# Designing a minibinder for an Oribacterium cell wall-binding repeat protein

The target is a cell wall-binding repeat protein from Oribacterium sp. oral taxon 078, possibly a single domain of it.

Target sequence: MMTGWANVDGRWYFMDSSGAVRYNWISDGNGEWYYLNPVSDGTRGAMLIGWQQIDGKWYYFHTASDGTQGRMLKSQRSPDGYLLNEDGSWDRSAAKL

Starting binder: RSVFRLSGTLENPVVLSPSQSRLWREAMRRALRAERESRGLSPEARAAAEAAPFQEFLRLIAQ

Modelled complex:
């Protein structure tokens, strides 16, 4: 039975043990977070990467195809130098560092 | 909120054959239709409707 991550037509999807394709925020057992496209379009459930605005806050997800793709950055700087909060969000007022 | 086990995003993917990919695309099409058509139902009924095409996909690829 297929569960977990699958790449279909160049997009990553996650299927849970019930057979549902997940969307929105998901977390793995190691504390990593991913954001899956919640929009009801042809890519619903596709893992998003890079900068994403979610509920009014900015987040950054790993883009490298090195096994870490899609992981939310937190408590560290994005590749373009912005510091992400402990919860992964970036607040422009906090970026004055 | 969902809880799941991961082995990693890109190092241990499930790889679909061309025929399985065609079945996946059909399942996705039907799931999107089900999501649209269930927008008056309870959250549980909506989740079940959207999952059903993928559950059928899993049955088809399991032989």
């Amino acid at each position: 039975m297929m569960t977990g991550w699958a790449n279909v037509d160049g997009r990553w999807y996650f299927m849970d043990s019930s057979g549902a394709v997940r969307y929105n925020w998901i977390s793995d057992g190691n504390g990593e977070w991913y954001y899956l496209n919640p929009v009801s379009d042809g890519t619903r459930g596709a893992m998003l990467i890079g900068w994403q605005q979610i509920d009014g806050k900015w987040y950054y997800f790993h883009t490298a195809s090195d096994g870490t793709q899609g992981r939310m950055l937190k408590s560290q700087r994005s590749p373009d130098g912005y510091l992400l909060n402990e919860d992964g969000s970036w607040d422009r007022s906090a970026a004055k560092l | 909120r969902s809880v799941f086990r991961l082995s990693g995003t890109l190092e241990n993917p499930v790889v679909l054959s061309p025929s399985q990919s065609r079945l996946w695309r059909e399942a996705m099409r039907r799931a999107l239709r089900a999501e649209r058509e269930s927008r008056g139902l309870s959250p549980e009924a909506r989740a079940a409707a959207e999952a059903a095409p993928f559950q059928e996909f899993l049955r088809l690829i399991a032989q």

All structures and binding outcomes here are predictions, with no experimental measurements behind them.

## The binder's N-terminal loop

With the binder edits Ser2 to Pro and Phe4 to Pro in place, predicted binding is about the same as for the parent sequence, here the starting binder. Neither loop position holds a steady target contact before or after, so the prolines have little to disturb. The edits are not kept.

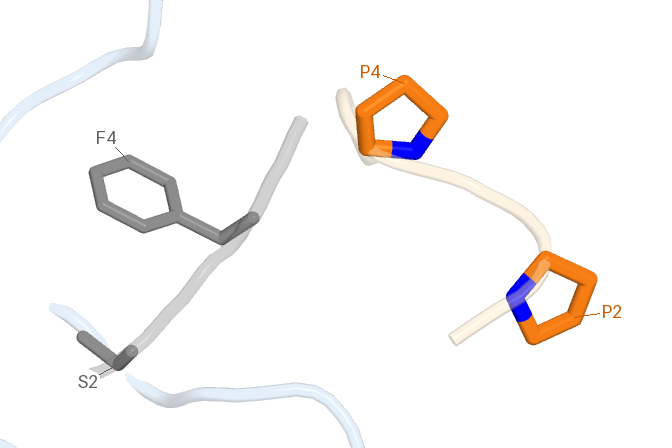
Ser2 to Pro and Phe4 to Pro, with no target residue close enough to draw; close-ups show old side chains in gray, new ones in orange and target residues in blue. Throughout, dashed lines are the polar contacts of just the one model drawn; the text follows the consensus of the predictions, so the two can differ.

In the Phe4 to Met, Glu50 to Thr variant, the binder's modelled hold is weaker, and no reliable pose emerges. Phe4 has no steady contact to lose, but Glu50, on the second helix, forms a salt bridge with target Arg44. Short, neutral threonine cannot replace that charge pair, making it the likelier cause.

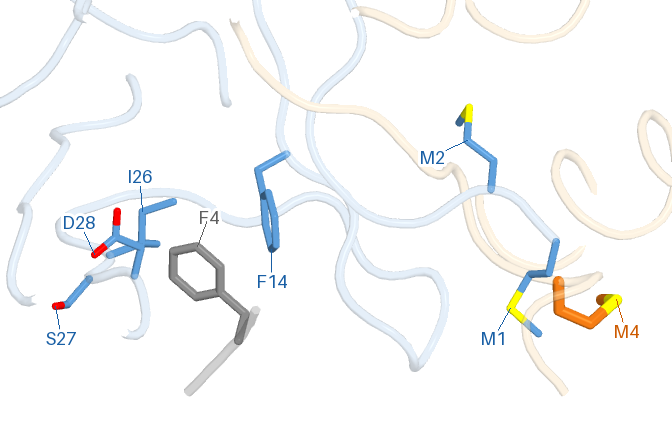
Phe4 to Met, shown with target Phe14, Ile26 and Asp28.

Consider Ser2 to Pro with Gly8 to Val. The pair helps predicted binding. Pro2 makes no steady contact, while Val8 rests against target Trp5, Phe14 and Asp28, where glycine only grazed Trp5. The pose shifts and sheds a few contacts, but Val14 and Leu16 in the binder's strand gain backbone hydrogen bonds to target Asn7. This strand pairing may matter more than the valine itself. The design becomes the parent sequence.

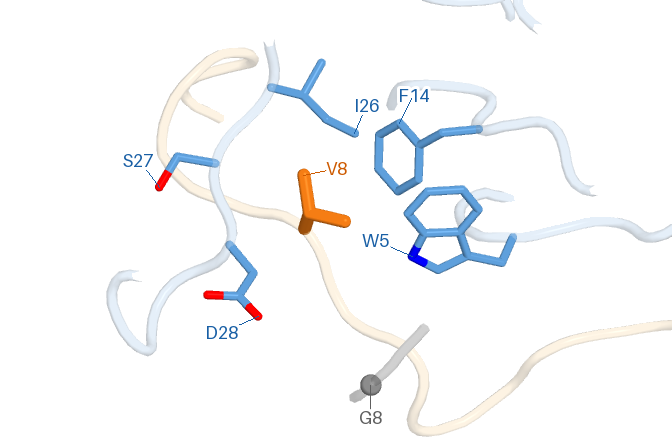
Gly8 to Val, shown with target Trp5, Phe14 and Asp28.

## The binder's strand and its surroundings

The next design combines Leu16 to Ile and Phe57 to His, and the predicted verdict is strongly destabilizing for binding. No dependable pose is found. In the parent sequence, Leu16 pairs with target Asn7 and leans on target Val8, a fit that isoleucine's branch near the backbone might spoil. Phe57, on the second helix, only brushes target Met2, but a polar replacement could unsettle the binder's own fold.

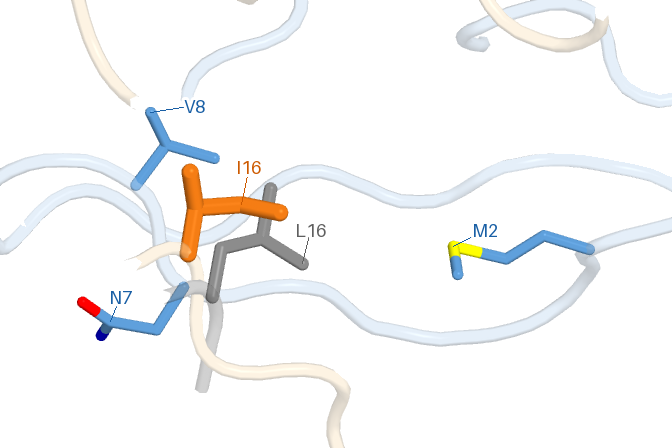
Leu16 to Ile, shown with target Met2, Asn7 and Val8.

For the variant with Leu6 to Met, Ser7 to Arg, Leu16 to Lys and Phe57 to Leu, we'd expect much weaker binding than the parent sequence's. Again the pose is uncertain. Leu6 had a backbone hydrogen bond to target Gly29, which Ser7 only skimmed. Lysine's charge seems a poor match for target Val8, but both designs that alter Leu16 so far also alter Phe57, so the blame cannot be divided.

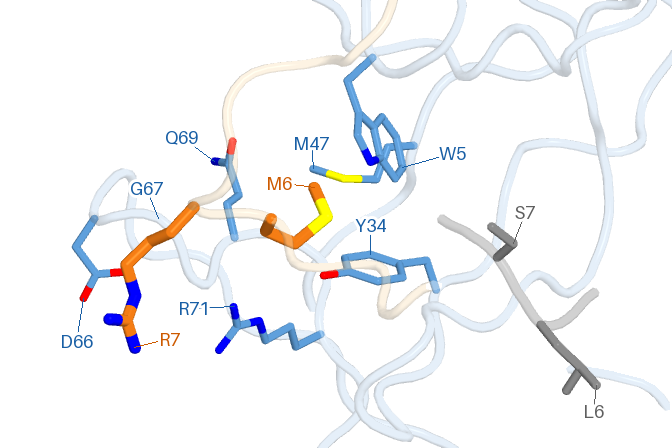
Leu6 to Met and Ser7 to Arg, shown with target Trp5, Tyr34 and Met47.

With Phe4 to Tyr, Leu6 to Ala, Val15 to Tyr and Phe54 to Trp in place, computed binding is far weaker than for the parent sequence. Position 4 still has no steady partner, and Ala6 loses the bond to target Gly29. Tyr15 keeps target Asn7 and adds Trp12. On the second helix, Phe54 lay against target Met15 and Val21, whereas Trp54 meets Ala20 and Val21. The larger ring may fit this hydrophobic patch less well.

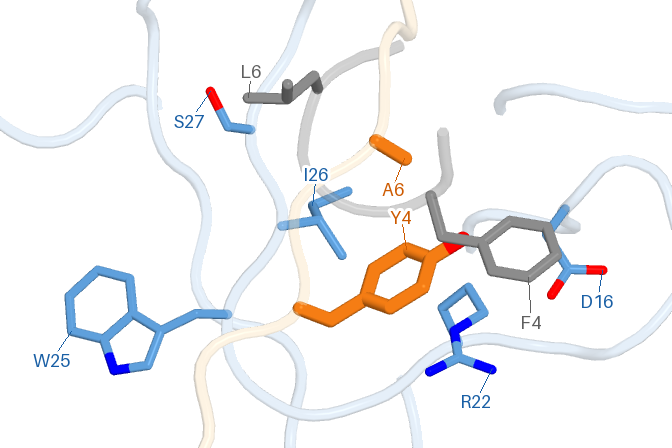
Phe4 to Tyr and Leu6 to Ala, shown with target Trp25, Ile26 and Ser27.

In the variant with Val3 to Ala, Val8 to Gly, Leu10 to Gly and Ala31 to Ser, the binder's predicted hold is stronger. Gly8 gives up valine's packing and just grazes target Asp28, and Gly10 loses leucine's contact with target Trp5. Positions 3 and 31 have no steady contacts either way. The pose shifts, and the binder's Glu35 gains a salt bridge with target Arg44. A less bulky loop may let the helices settle better, though no single edit can take credit. This is the new parent sequence.

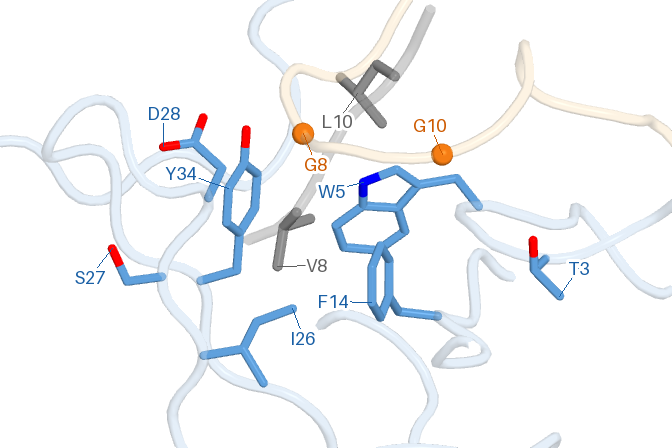
Val8 to Gly and Leu10 to Gly, shown with target Trp5, Phe14 and Asp28.

## The helical face and the neighboring loop

Take Glu11 to Asp with Phe57 to Ala. Together they hurt predicted binding. In the loop, Asp11 turns a glancing contact with target Thr3 into a backbone hydrogen bond. Ala57 loses a light touch on target Met2, and the binder's Phe54 comes away from target Met15. Phe57 may therefore brace residues that do more of the binding.

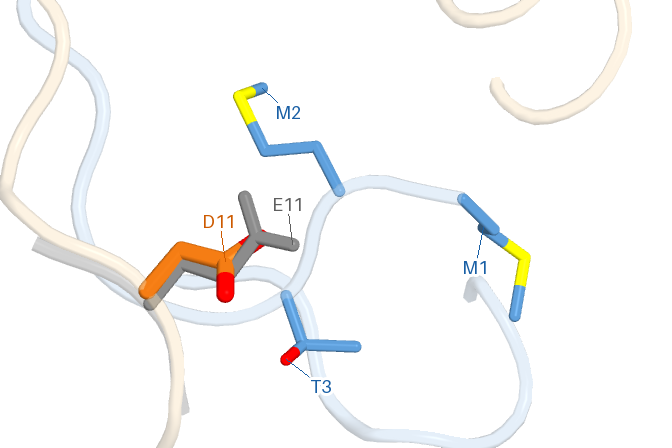
Glu11 to Asp, shown with target Met1, Met2 and Thr3.

The edits Phe4 to Trp, Glu11 to Asp, Arg25 to Ile and Phe54 to Tyr come next, and they are predicted to destabilize binding greatly. No trustworthy pose remains. The two loop positions had little contact to lose. On the first helix, however, isoleucine cannot reproduce Arg25's salt bridge with target Asp9, and Tyr54 brings a hydroxyl to the spot facing target Met15 and Val21. Either could be costly.

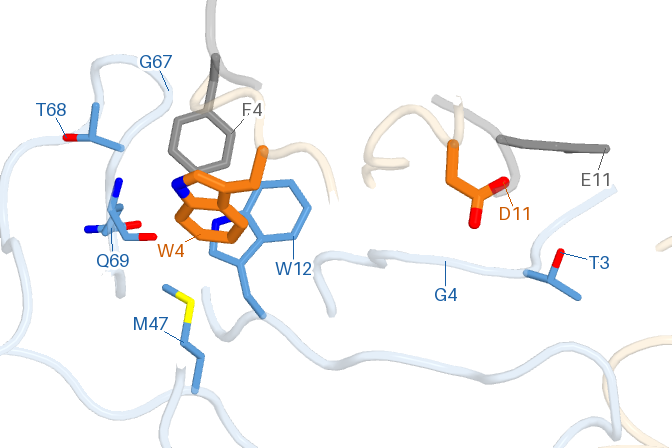
Phe4 to Trp and Glu11 to Asp, shown with target Thr3, Trp12 and Met47.

For the Leu6 to Val, Leu32 to Asn variant, we'd expect weaker binding than the parent sequence's. Position 6 moves from target Trp12 and Gln69 to target Phe14 and the Ile26 to Asp28 stretch. Leu32, on the first helix, nestled against target Ser40, Asp41 and Arg44, but Asn32 offers only a hydrogen bond to Asp41's backbone. The binder's Glu35 also loses its salt bridge. Although this target loop is polar, it seems to prefer a hydrophobic side chain here.

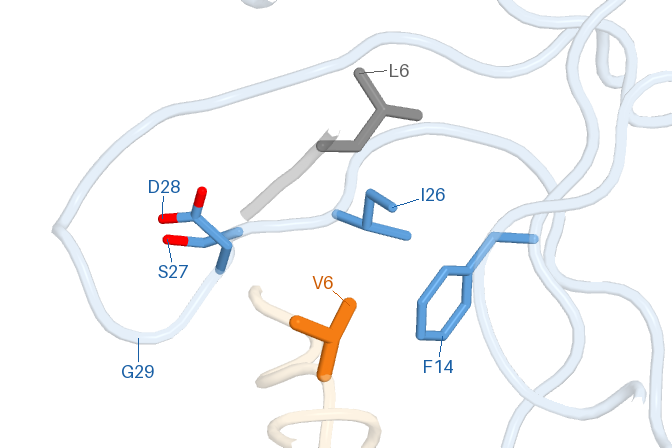
Leu6 to Val, shown with target Phe14, Ile26, Ser27 and Asp28.

With Leu6 to Val and Glu11 to Met in place, modelled binding roughly matches the parent sequence's, and the edits are set aside. Val6 again meets target Phe14 and Asp28 and bonds to the backbone of target Ser27. Met11 settles against target Met2 and Thr3, with no overall benefit. Since Val6 is tolerated here, Asn32 looks the likelier cause of the previous loss.

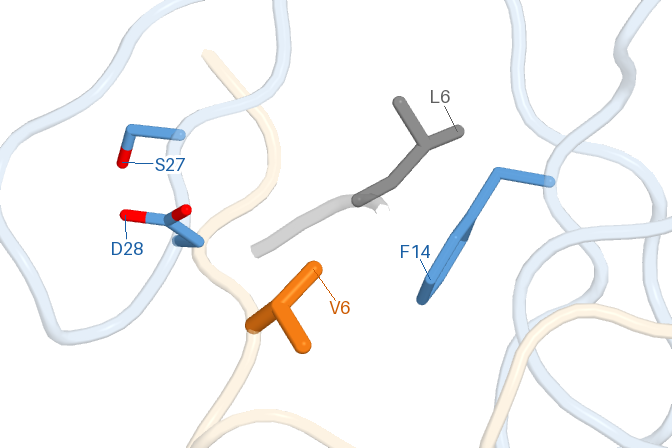
Leu6 to Val, shown with target Phe14, Ser27 and Asp28.

In the Met28 to Tyr, Leu58 to Val variant, the binder's computed hold is much weaker, with no credible pose. Met28, on the first helix, lay against target Arg44, and Leu58, on the second, covered target Met2 and Met15. A rigid ring may crowd the first site, while valine may be too short for the second and is less suited to a helix.

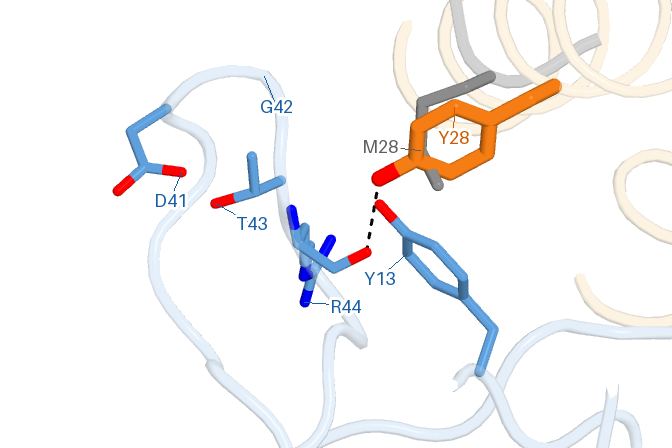
Met28 to Tyr, shown with target Tyr13, Asp41 and Arg44.

## Where the strand and helices meet the target

Now consider Leu6 to Val, Gly8 to Pro, Leu16 to Met and Phe54 to Trp. The set hurts predicted binding. In a shifted pose, Val6 touches target Asp66, and Pro8 lies against target Trp5, Trp12 and Met47. Met16 keeps target Met2 but loses Val8, and both it and the binder's Val14 lose their backbone bonds to target Asn7. Trp54 again trades target Met15 for Ala20. The new loop contacts apparently cannot make up for disrupted strand pairing and helix packing.

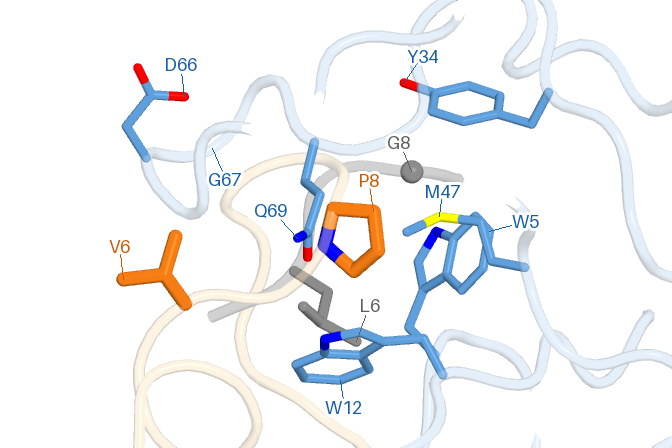
Leu6 to Val and Gly8 to Pro, shown with target Trp5, Trp12, Met47 and Asp66.

For Val14 to Leu with Ala51 to Met, the predicted verdict is a large loss of binding. Leu14 retains the contact with target Met2 and the backbone bonds to target Trp5 and Asn7, and Met51, on the second helix, still meets target Ala20. The pose shifts and the binder's Leu16 leaves target Met2. The larger side chains may crowd the fit, but the contacts do not explain so large a drop.

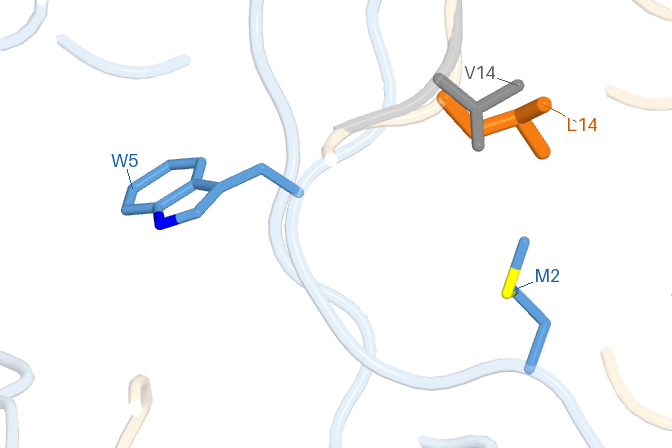
Val14 to Leu, shown with target Met2 and Trp5.

For the Glu11 to Lys, Leu58 to Glu variant, we'd expect binding to be weaker than the parent sequence's. Lys11 reaches target Trp5 instead of skimming Thr3. Glu58 keeps target Met2 and Met15, adds Met1 and hydrogen-bonds to Met2's backbone. Placing a charge among methionines probably costs more than that bond returns, though Lys11 may contribute.

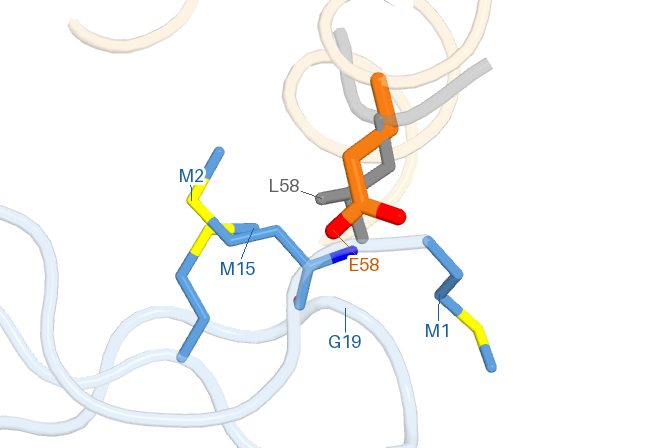
Leu58 to Glu, shown with target Met1, Met2 and Met15.

## The edges of the interface

With Phe4 to Ser and Glu11 to Gly in place, predicted binding is stronger than for the parent sequence. Position 4 has no steady contact before or after, and position 11 still only brushes target Thr3, so the contacts do not explain the gain. Removing an unused hydrophobic ring or loosening the loop might help. Both edits join the parent sequence.

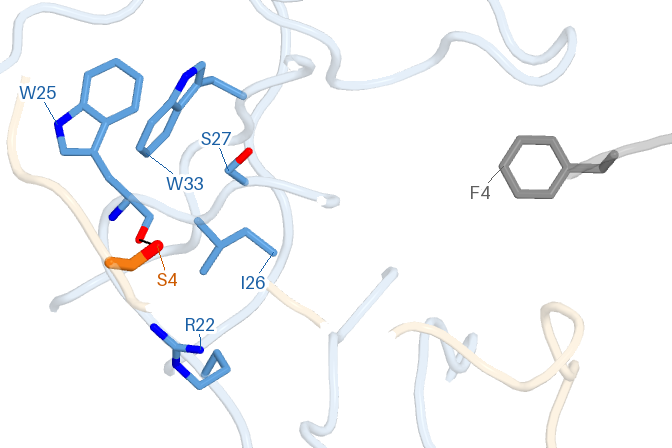
Phe4 to Ser, shown with target Arg22, Trp25 and Ile26.

In the Thr9 to Ser, Leu60 to Glu variant, the binder's modelled hold is essentially unchanged. Ser9 picks up target Phe14, and the binder's Pro13 gains target Trp5. Position 60 has no steady contact in either form, which may explain why a charge is tolerated there. The parent sequence stays.

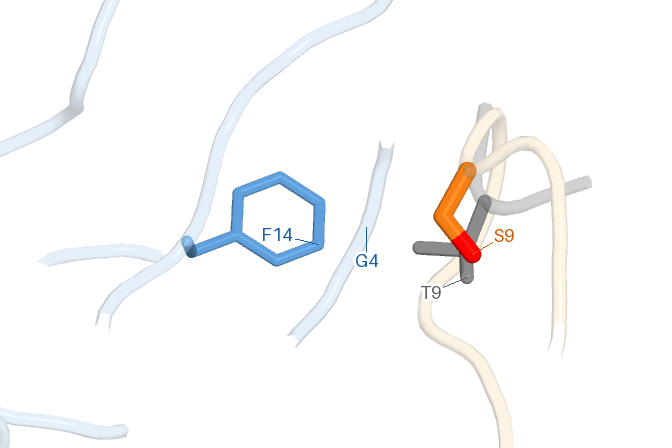
Thr9 to Ser, shown with target Gly4 and Phe14.

Consider Ser31 to Tyr with Gln55 to Glu. These edits hurt predicted binding. Tyr31, on the first helix, hydrogen-bonds to target Arg44, which serine hardly reached. On the second helix, however, Glu50 loses its salt bridge to that arginine and Ala51 leaves target Ala20. Glu55 also loses glutamine's hydrogen bond to the backbone of target Ser18, plausibly because a carboxylate cannot donate one.

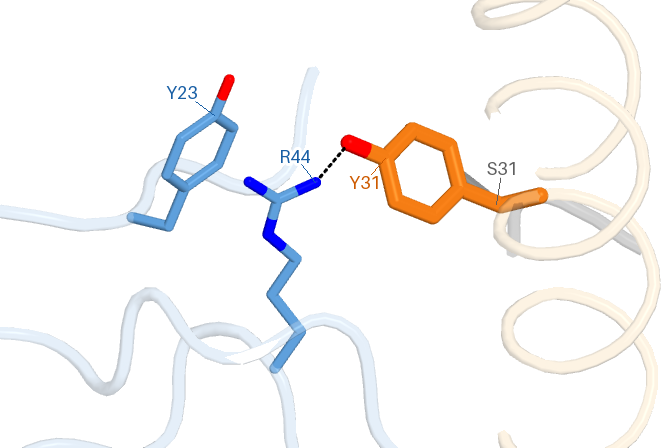
Ser31 to Tyr, shown with target Tyr23 and Arg44.

## What this target wants from a binder

The best design overall is the one that introduces Phe4 to Ser and Glu11 to Gly. It also carries Pro2, Ala3, Gly10 and Ser31, with position 8 back to glycine. Its predicted binding is far stronger than the starting binder's, and its interface is modelled with confidence.

Final binder: RPASRLSGTGGNPVVLSPSQSRLWREAMRRSLRAERESRGLSPEARAAAEAAPFQEFLRLIAQ

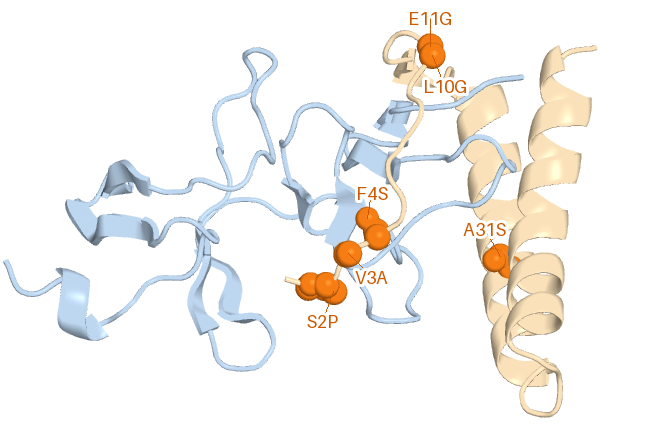
The final complex, with the target pale blue, the binder pale orange and side chains that differ from the start as orange spheres.

The predictions favor a binder strand whose Val14 and Leu16 pair backbones with target Trp5 and Asn7, with their side chains on target Met2 and Val8, respectively. They also favor a hydrophobic helical face. The binder's Trp24, never edited, covers target Val8, Tyr13, Met15 and Val21, and Met28 meets target Tyr13. Phe54 and Leu58 share target Met15, perhaps braced by Phe57. Small Ala51 sits against target Ala20, and Leu32 against the target loop from Ser40 to Arg44.

Around this face, the predictions favor matched polar partners: Arg25 for target Asp9, Glu35 and Glu50 for target Arg44, and the Gln55 amide for the backbone of target Ser18. The N-terminal loop does best with small residues at positions 3, 4, 8, 10 and 11.

Most edits come in groups, so individual effects remain inferences. Still, the models argue against disturbing the strand pairing, breaking salt bridges, enlarging positions 14, 28, 51 or 54, placing polar residues at 32 or 58, and adding loop contacts at the expense of the strand and helices.